Scientist: One lysine on a target helix meets both antibody chains. What surrounds it in the starting design?

The target is a glutaredoxin domain-containing protein from Saccharomycetaceae: MVSQETINHVKDLINEKDVFVASKSYCPYSKAALNTLFTELNVPTSKALVLQVNQLPEGSDIQDALLELTGQRTVPNIYIKGKHIGGNDDLQILKQSGKLEKLLEGILE

The starting binder is an antibody Fv: VH: EVQLQQSGPELVKPGASVKMSCKASGYTFTKYYMHWVKQKPGQGLEWIGFITPKFNLIKYNEKFKGKATLTSDKSSSTAYMELSSLTSKDSAVYYCARGEFISDAMDYWGQGTTLTVSS VL: DVLMTQTPLSLPVSLGDQASISCRSSQSVLLNNYENFLEWYLQKPGQSPKLLIYKASERASGVPDRFSGSGSGTDFTLKISRVEAEDLGVYYCFQSLYVPFTFGGGTKLEIK

Structure prediction before any mutation:
């Protein structure tokens, strides 16, 4: 069971920047999500926190906290403006429906 | 107050094109979608597409690709829909509706433009 | 395309009755616990449609609290606790997640 202290820490990370992504550096779905956000839509890196959880000693604890918060342990695990978006499939659905650009309004400026 | 003022009724012959307008006021035009919706007399609602004026992103219902063309003019806060190669099947009321920021709910609707296509 | 199936097609009521309208989508309109992209609209005779409910359960501004929306994923319900004459018209559900966005076929609320 993940500690409340870890959960609170992850909540702080989620809200530190406008965009939060828990990612694994080798995961093709994580790579696709990051490409959409940072290459295709040009989200500034200064407005995002990307955690490569496979490269962090506390990475598994972070994923456990995200599971408790959202029901999702898998990567990519994406928040925008404090709202849980989900994984890459969810991000692409928002993009295809035009909602992603709207949700990112103010961030891209 | 948010208002969407649509252009007046159109009576046209088959084969013609028509371009109808939707003038927005009372809000920042570029911060919302503009949707277009068709309603044939006595029938239900059918989504045509939307335009996002800020990003020039346009999405069509595939059924209306080639029939409808959506544009907007940011300087006049006006959205447009052009319908081409008109037939009697295009006779309907056409609504514009503002798409709410994140939810995309159509929270304000124009009064509708009635199009009648007759020989 | 996401098929939106409304039942009933016609709902005759007496004023003051409770009314319940169902909407079922052919695939989930809940984006991974983010929110349901499901709205309800009322079109009164001779008028433009008017937004009643968004996100499945949130009342739009100015909508009386006798209207409530519920459900998630594929099954949604609109309830009217005490029908008034001004509530008569055609109710449409609408999904706004998958392009093309789609309406249900409508439910006509009318006096029996």
């Amino acid at each position: 069971m993940v500690s409340q202290e870890t959960i609170n820490h992850v909540k702080d990370l989620i809200n530190e920047k406008d965009v939060f992504v828990a990612s694994k550096s080798y995961c093709p779905y994580s790579k696709a999500a990051l490409n959409t956000l940072f290459t295709e839509l040009n989200v500034p890196t200064s407005k995002a926190l990307v955690l490569q959880v496979n490269q962090l000693p506390e990475g598994s604890d972070i994923q456990d906290a995200l599971l408790e918060l959202t029901g999702q342990r898998t990567v990519p695990n994406i928040y925008i403006k404090g709202k849980h978006i989900g994984g890459n499939d969810d991000l692409q659905i928002l993009k295809q429906s035009g909602k992603l650009e709207k949700l990112l309004e103010g961030i891209l400026e | 107050e948010v208002q969407l003022q649509q252009s007046g009724p159109e009576l046209v012959k088959p084969g013609a094109s028509v371009k109808m307008s939707c003038k927005a006021s009372g809000y920042t035009f570029t911060k919302y979608y503009m949707h277009w919706v068709k309603q044939k007399p006595g029938q239900g609602l059918e989504w045509i597409g939307f335009i996002t004026p800020k990003f020039n992103l346009i999405k069509y219902n595939e059924k209306f690709k080639g029939k409808a063309t959506l544009t907007s003019d940011k300087s006049s806060s006006t959205a447009y829909m052009e319908l081409s190669s008109l037939t009697s099947k295009d006779s309907a009321v056409y609504y514009c509706a503002r798409g709410e920021f994140i939810s995309d709910a159509m929270d304000y609707w124009g009064q509708g433009t009635t199009l009648t296509v007759s020989s | 395309d996401v098929l939106m199936t409304q039942t009933p097609l016609s709902l005759p009521v007496s004023l003051g009755d409770q009314a319940s309208i169902s909407c079922r989508s052919s695939q989930s309109v809940l984006l991974n616990n983010y929110e349901n992209f499901l709205e309800w609209y009322l079109q009164k005779p001779g008028q433009s449609p008017k937004l009643l409910i968004y996100k499945a359960s949130e009342r739009a501004s100015g909508v009386p609290d006798r209207f409530s929306g519920s459900g998630s994923g594929t099954d949604f319900t609109l309830k009217i606790s005490r029908v008034e004459a001004e509530d008569l018209g055609v109710y449409y559900c609408f999904q706004s997640l998958y392009v093309p966005f789609t309406f249900g076929g409508g439910t006509k609320l009318e006096i029996k």

Colleague: That is Lys99, which forms a salt bridge with H:Asp104, rests against L:Phe37 and hydrogen-bonds to the backbone of L:Ser96. H: and L: mark the heavy and light chains, target residues have no prefix, and numbering runs sequentially along each chain. Every structure and outcome here is a computed prediction, not a measurement.

Scientist: Each step mutates the working design, the best so far. What happens with valine in place of H:Ile102, in CDR-H3?

Colleague: Predicted binding is weaker. Isoleucine lies against Leu103, and the shorter valine may fall short of it, but the mutant has no reliable pose to confirm that. Isoleucine stays.

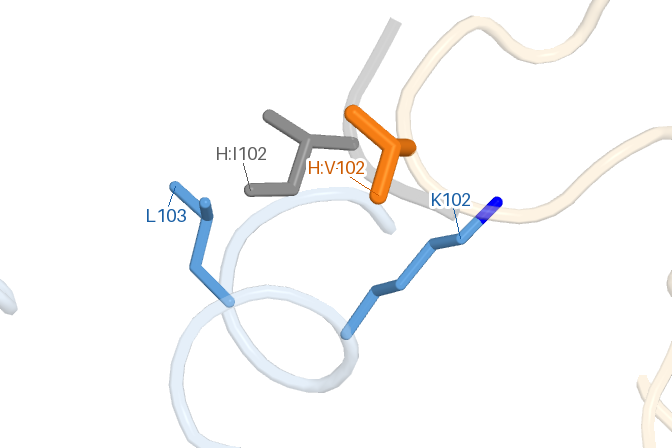
Valine in place of H:Ile102, with the old side chain gray, the new one orange, and target residues Lys102 and Leu103 blue. Each close-up shows one of several predicted models, with close polar atoms joined by dashes; the discussion ignores those that don't recur across predictions.

Scientist: And tryptophan in place of L:Phe37, in CDR-L1?

Colleague: Predicted affinity decreases. Phenylalanine rests on Lys99, where a double ring could be too bulky, though the mutant's placement is uncertain.

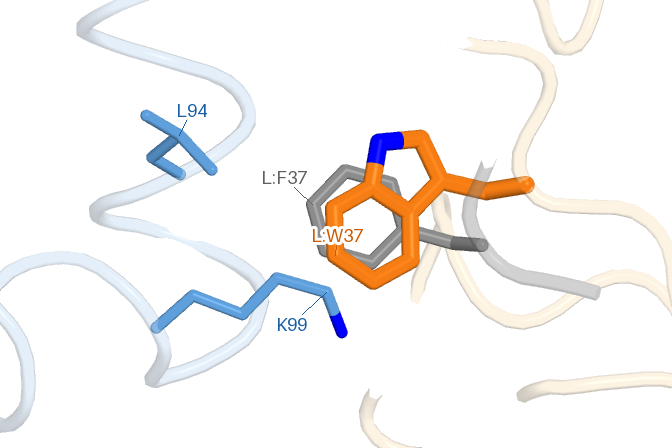
Tryptophan in place of L:Phe37, with Leu94 and Lys99.

Scientist: What about aspartate in place of L:Phe37?

Colleague: Predicted binding is much weaker, and no trustworthy pose emerges. An acid might seem a natural partner for Lys99, but lysine also has a long hydrocarbon stem, which the ring probably covers better.

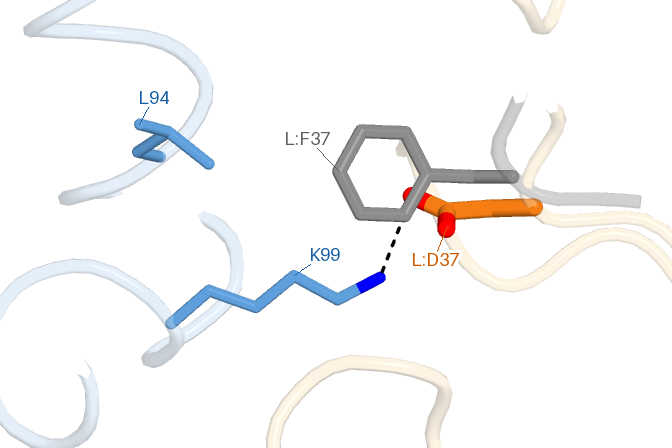
Aspartate in place of L:Phe37, with Leu94 and Lys99.

Scientist: In CDR-H2, how does methionine in place of H:Phe55 fare?

Colleague: The modelled interface improves, so this becomes the working design. Phenylalanine touches Glu101, while methionine reaches Glu105 too, perhaps because it can bend along the surface. Elsewhere, H:Asp104 gains a salt bridge to Lys102, L:Asn32 a hydrogen bond to the His84 backbone, and the L:Val99 backbone one to Gln96. H:Phe50 loses its packing against Ser97.

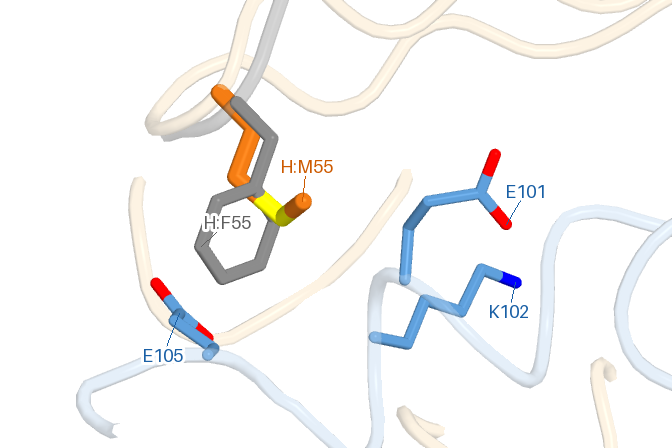
Methionine in place of H:Phe55, with Glu101, Lys102 and Glu105, and the old binder overlaid on the new pose.

Scientist: What does tyrosine in place of H:Asp104 do, in CDR-H3?

Colleague: Predicted affinity decreases sharply. Aspartate pairs with both Lys99 and Lys102, which neutral tyrosine cannot do. Lost charge and added bulk are plausible causes, but the new contacts cannot be assigned. Aspartate stays.

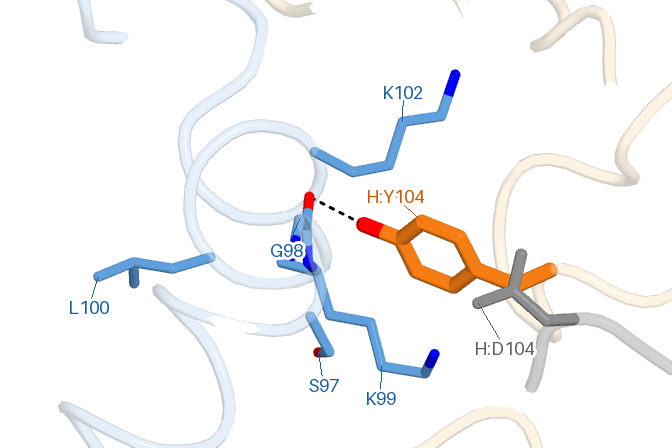
Tyrosine in place of H:Asp104, with target residues including Lys99 and Lys102.

Scientist: Over in CDR-L3, what about valine in place of L:Phe101?

Colleague: The modelled interface deteriorates. The ring reaches Ser97, whereas valine, apparently too short, keeps no consistent hold on the target. H:Phe101 picks up Leu103, but the H:Asp104 bridge to Lys102 goes, as do the L:Asn32 hydrogen bonds to His84 and the Ile85 backbone.

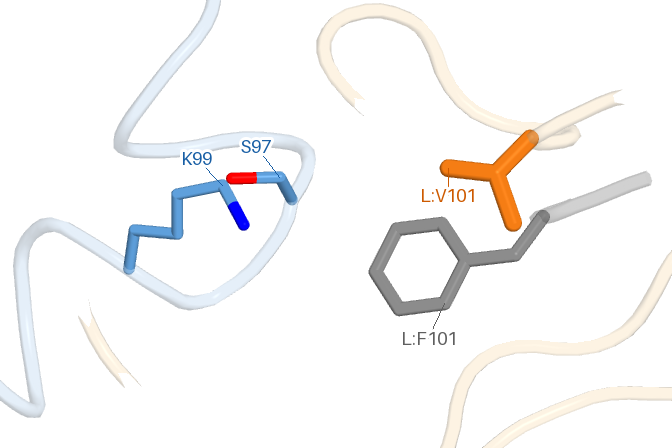
Valine in place of L:Phe101, with Ser97 and Lys99.

Scientist: And tyrosine in place of L:Leu31, in CDR-L1?

Colleague: This makes predicted binding far weaker. Leucine nestles against Asp90, Ile93 and Leu94. A large ring with a polar tip may not fit that partly hydrophobic patch, although the mutant's pose is too uncertain to tell.

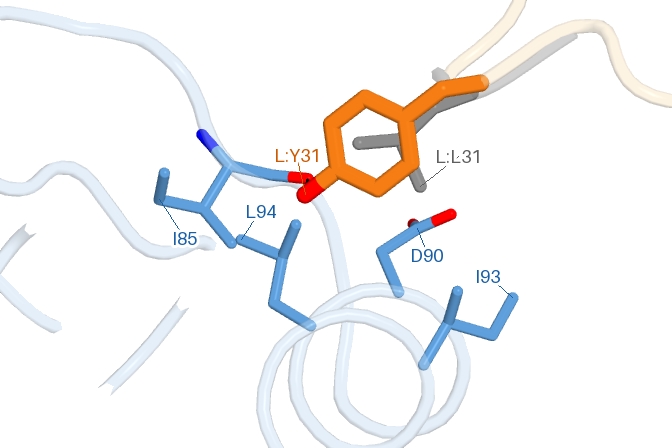
Tyrosine in place of L:Leu31, with Ile85, Asp90, Ile93 and Leu94.

Scientist: What about something smaller, valine in place of L:Leu31?

Colleague: Predicted affinity decreases. Valine only grazes Ile85 and Asp90, giving up Ile93 and Leu94. Its neighbour L:Asn32 settles against His84 but loses its bond to the Ile85 backbone. Together, these two steps suggest that leucine's size and shape suit the patch.

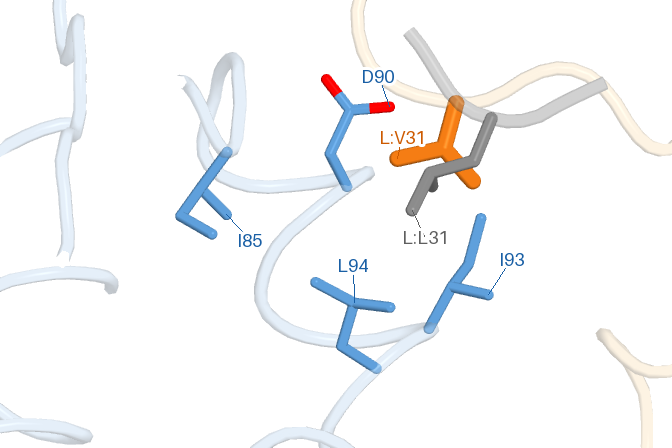
Valine in place of L:Leu31, with Ile85, Asp90, Ile93 and Leu94.

Scientist: How does leucine in place of L:Phe37 compare with the working design?

Colleague: The modelled interface deteriorates greatly. Leucine merely brushes Lys99. The H:Asp104 bridge to Lys102 and the L:Asn32 bonds to His84 and Ile85 disappear, while the backbones of H:Thr30 and L:Asn32 gain bonds to Lys102 and Asp90, respectively. Given all three replacements, the position seems to need phenylalanine's shape as well as its hydrophobicity.

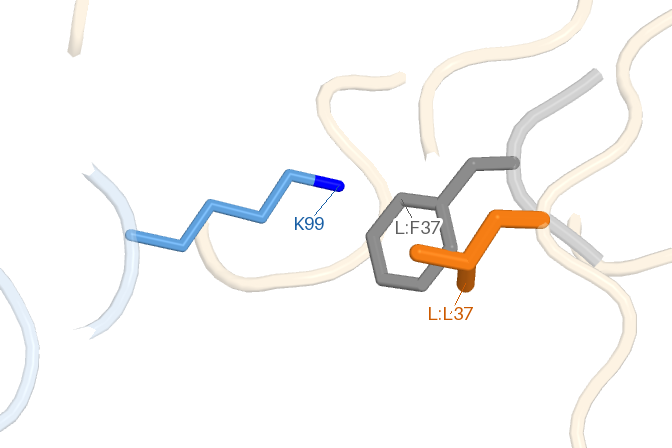
Leucine in place of L:Phe37, with Lys99.

Scientist: And leucine in place of H:Phe50, in CDR-H2?

Colleague: Predicted binding is weaker. Both side chains only skim Ser97, so the local contacts don't explain it. Farther away, L:Asn32 loses its bond to the Ile85 backbone.

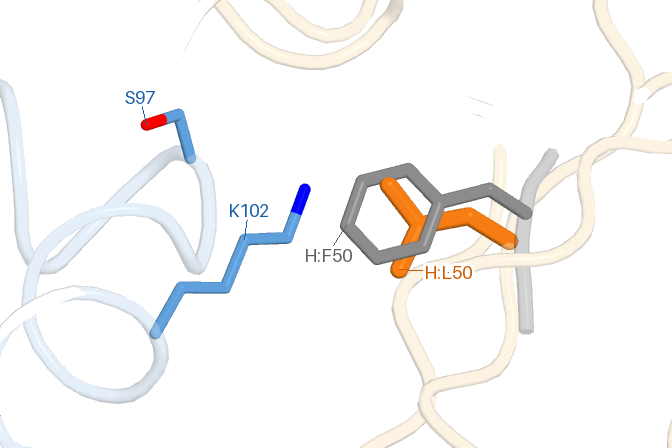
Leucine in place of H:Phe50, with Ser97 and Lys102.

Scientist: What comes of leucine in place of L:Val99, in CDR-L3?

Colleague: A decrease in predicted affinity. Valine touches Ser97 and bonds to Gln96 through its backbone. Leucine touches both but lacks that hydrogen bond, and L:Asn32 loses its own to the His84 backbone. The extra bulk may displace the loop.

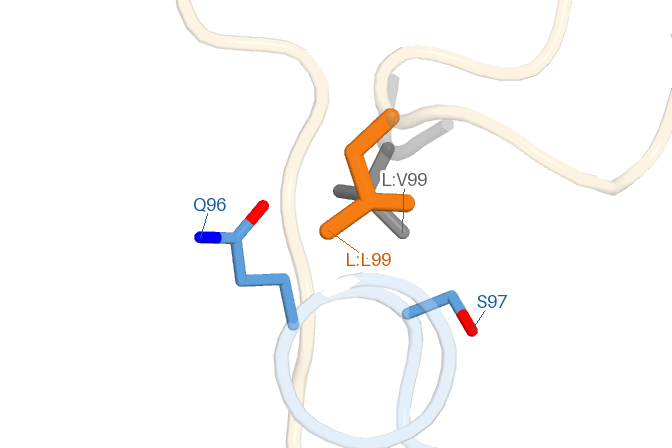
Leucine in place of L:Val99, with Gln96 and Ser97.

Scientist: In CDR-H3, what about tyrosine in place of H:Phe101?

Colleague: Predicted binding is about the same, so phenylalanine stays. Tyrosine keeps the packing against Lys102 and Glu105, adding hydrogen bonds to Glu105 and the Lys102 backbone. These may simply replace bonds to water.

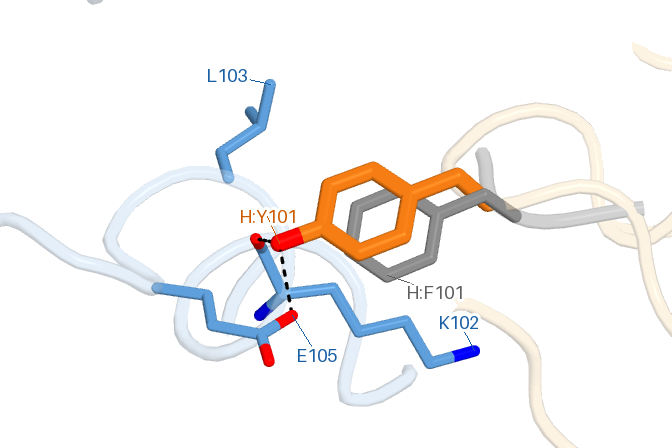
Tyrosine in place of H:Phe101, with Lys102, Leu103 and Glu105.

Scientist: And serine in place of H:Thr52, in CDR-H2?

Colleague: Predicted affinity increases, and serine joins H:Met55 in the working design. Neither threonine nor serine holds a lasting contact with the target. H:Phe50 regains Ser97 while H:Leu57 leaves Gly98. Removing a methyl group might let the loop settle differently, but the contacts give no clear explanation.

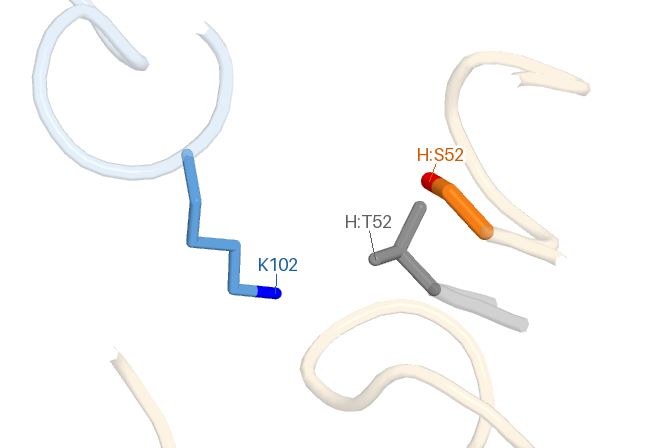
Serine in place of H:Thr52, with Lys102.

Scientist: On that background, what does tyrosine in place of H:Phe101 do?

Colleague: Predicted affinity is again essentially unchanged. Either ring lies against Lys102, and tyrosine's added bond to that residue's backbone brings no evident benefit. The mutation is not kept.

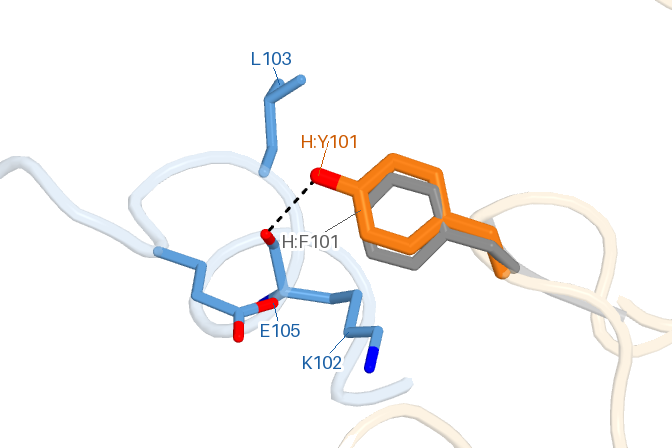
Tyrosine in place of H:Phe101, with Lys102, Leu103 and Glu105.

Scientist: In CDR-H1, what about serine in place of H:Tyr33?

Colleague: Predicted binding is stronger, and the mutation is carried forward. Tyrosine lies against Gly98 and Lys102 and bonds to the Gly98 backbone, while serine hydrogen-bonds to Lys102. H:Phe50 and H:Met55 now meet Lys102 too, and H:Leu57 returns to Gly98, though H:Phe50 leaves Ser97 and L:Val99 loses its packing against Gln96. Removing the ring probably lets CDR-H2 close around the lysine.

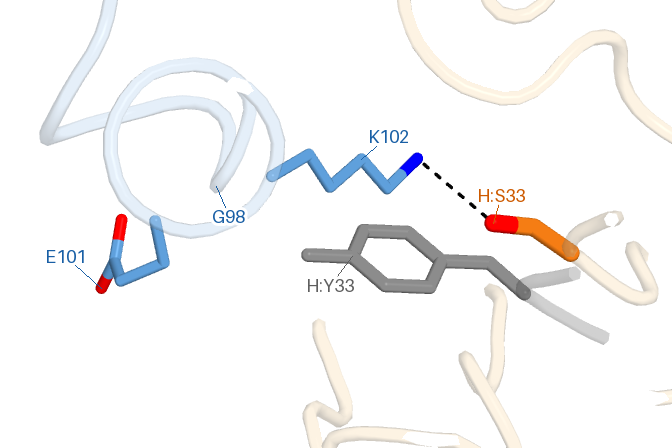
Serine in place of H:Tyr33, with Gly98, Glu101 and Lys102.

Scientist: How does arginine in place of L:Asn33 fare, in CDR-L1?

Colleague: The modelled interface is about as good as before, so asparagine stays. It has no regular target partner, whereas arginine reaches the Thr70 backbone. That hydrogen bond may only repay the cost of restraining a long, flexible side chain.

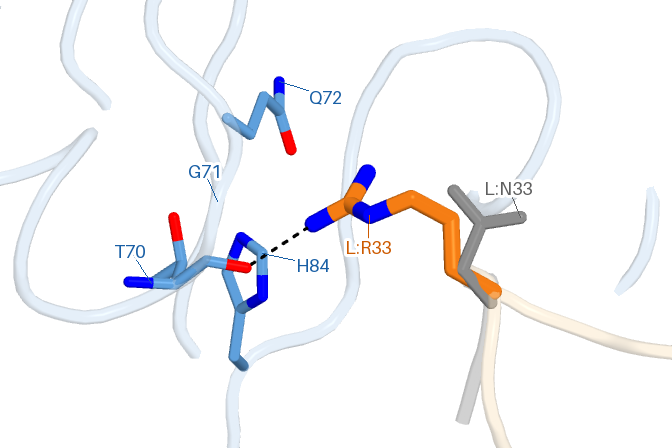
Arginine in place of L:Asn33, with Thr70, Gly71, Gln72 and His84.

Scientist: And histidine in place of L:Tyr98, in CDR-L3?

Colleague: Predicted binding holds roughly level. Both rings lean on Ile93, suggesting that this contact doesn't need tyrosine's hydroxyl. The working design keeps tyrosine.

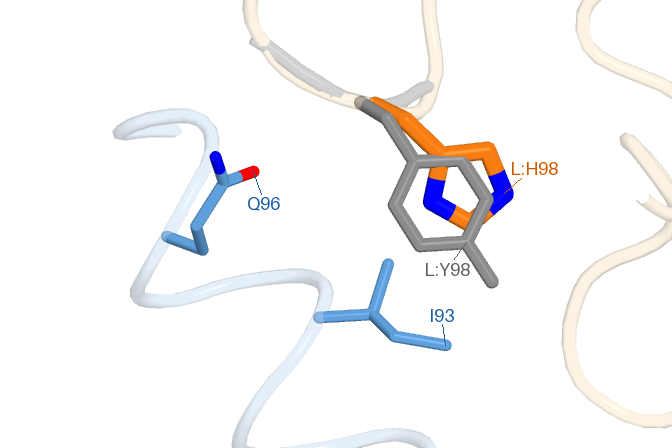
Histidine in place of L:Tyr98, with Ile93 and Gln96.

Scientist: What happens with tyrosine in place of H:Leu57, in CDR-H2?

Colleague: Predicted affinity decreases, so leucine stays. It touches Gly98, Glu101 and Lys102. Tyrosine keeps the first two and hydrogen-bonds to Glu101, but loses Lys102. H:Lys59 gains contact with Gly98 and L:Tyr34 a bond to His84, while L:Asn32 loses its bond to the Ile85 backbone. The losses seem to outweigh the additions.

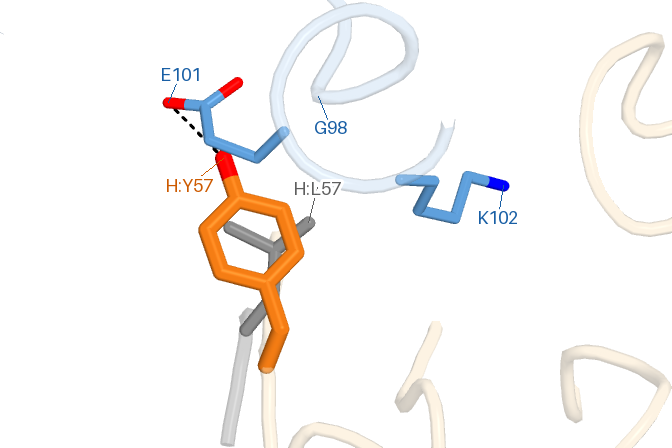
Tyrosine in place of H:Leu57, with Gly98, Glu101 and Lys102.

Scientist: Which design is best overall?

Colleague: The one with methionine in place of H:Phe55, serine in place of H:Thr52 and serine in place of H:Tyr33. Its predicted binding is far stronger than the starting design's, and its interface is modelled with confidence.

Its sequence is: VH: EVQLQQSGPELVKPGASVKMSCKASGYTFTKYSMHWVKQKPGQGLEWIGFISPKMNLIKYNEKFKGKATLTSDKSSSTAYMELSSLTSKDSAVYYCARGEFISDAMDYWGQGTTLTVSS VL: DVLMTQTPLSLPVSLGDQASISCRSSQSVLLNNYENFLEWYLQKPGQSPKLLIYKASERASGVPDRFSGSGSGTDFTLKISRVEAEDLGVYYCFQSLYVPFTFGGGTKLEIK

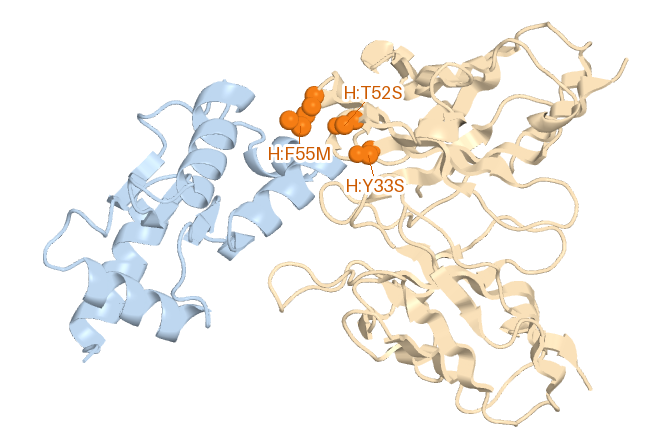
The whole final complex, with the target pale blue, the binder pale orange and the changed side chains as orange spheres.

Scientist: So what does this target want from a binder?

Colleague: The predictions favor a close fit around Lys99 and Lys102, with an acid, H:Asp104, bridging both. Lys99 takes the flat ring of L:Phe37 and several hydrogen bonds from the binder's backbone. Lys102 takes a small polar partner, H:Ser33, and nonpolar cover from H:Phe50, flexible H:Met55, H:Leu57, H:Phe101 and H:Ile102, which also reaches Leu103. Small H:Ser52 seems to help indirectly.

On the light chain, they favor L:Leu31 against Ile93 and Leu94, compact L:Val99 and aromatic L:Phe101 at Ser97, and hydrogen bonds from L:Asn32 to His84 and Ile85, although no step mutates that asparagine.

They argue against removing the acid, shrinking H:Ile102, H:Phe50 or L:Phe101, enlarging H:Leu57 or L:Val99, and resizing L:Leu31 or L:Phe37 in either direction. H:Phe101 and L:Tyr98 each tolerate a related ring, but an extra hydrogen bond alone does not assure stronger predicted binding.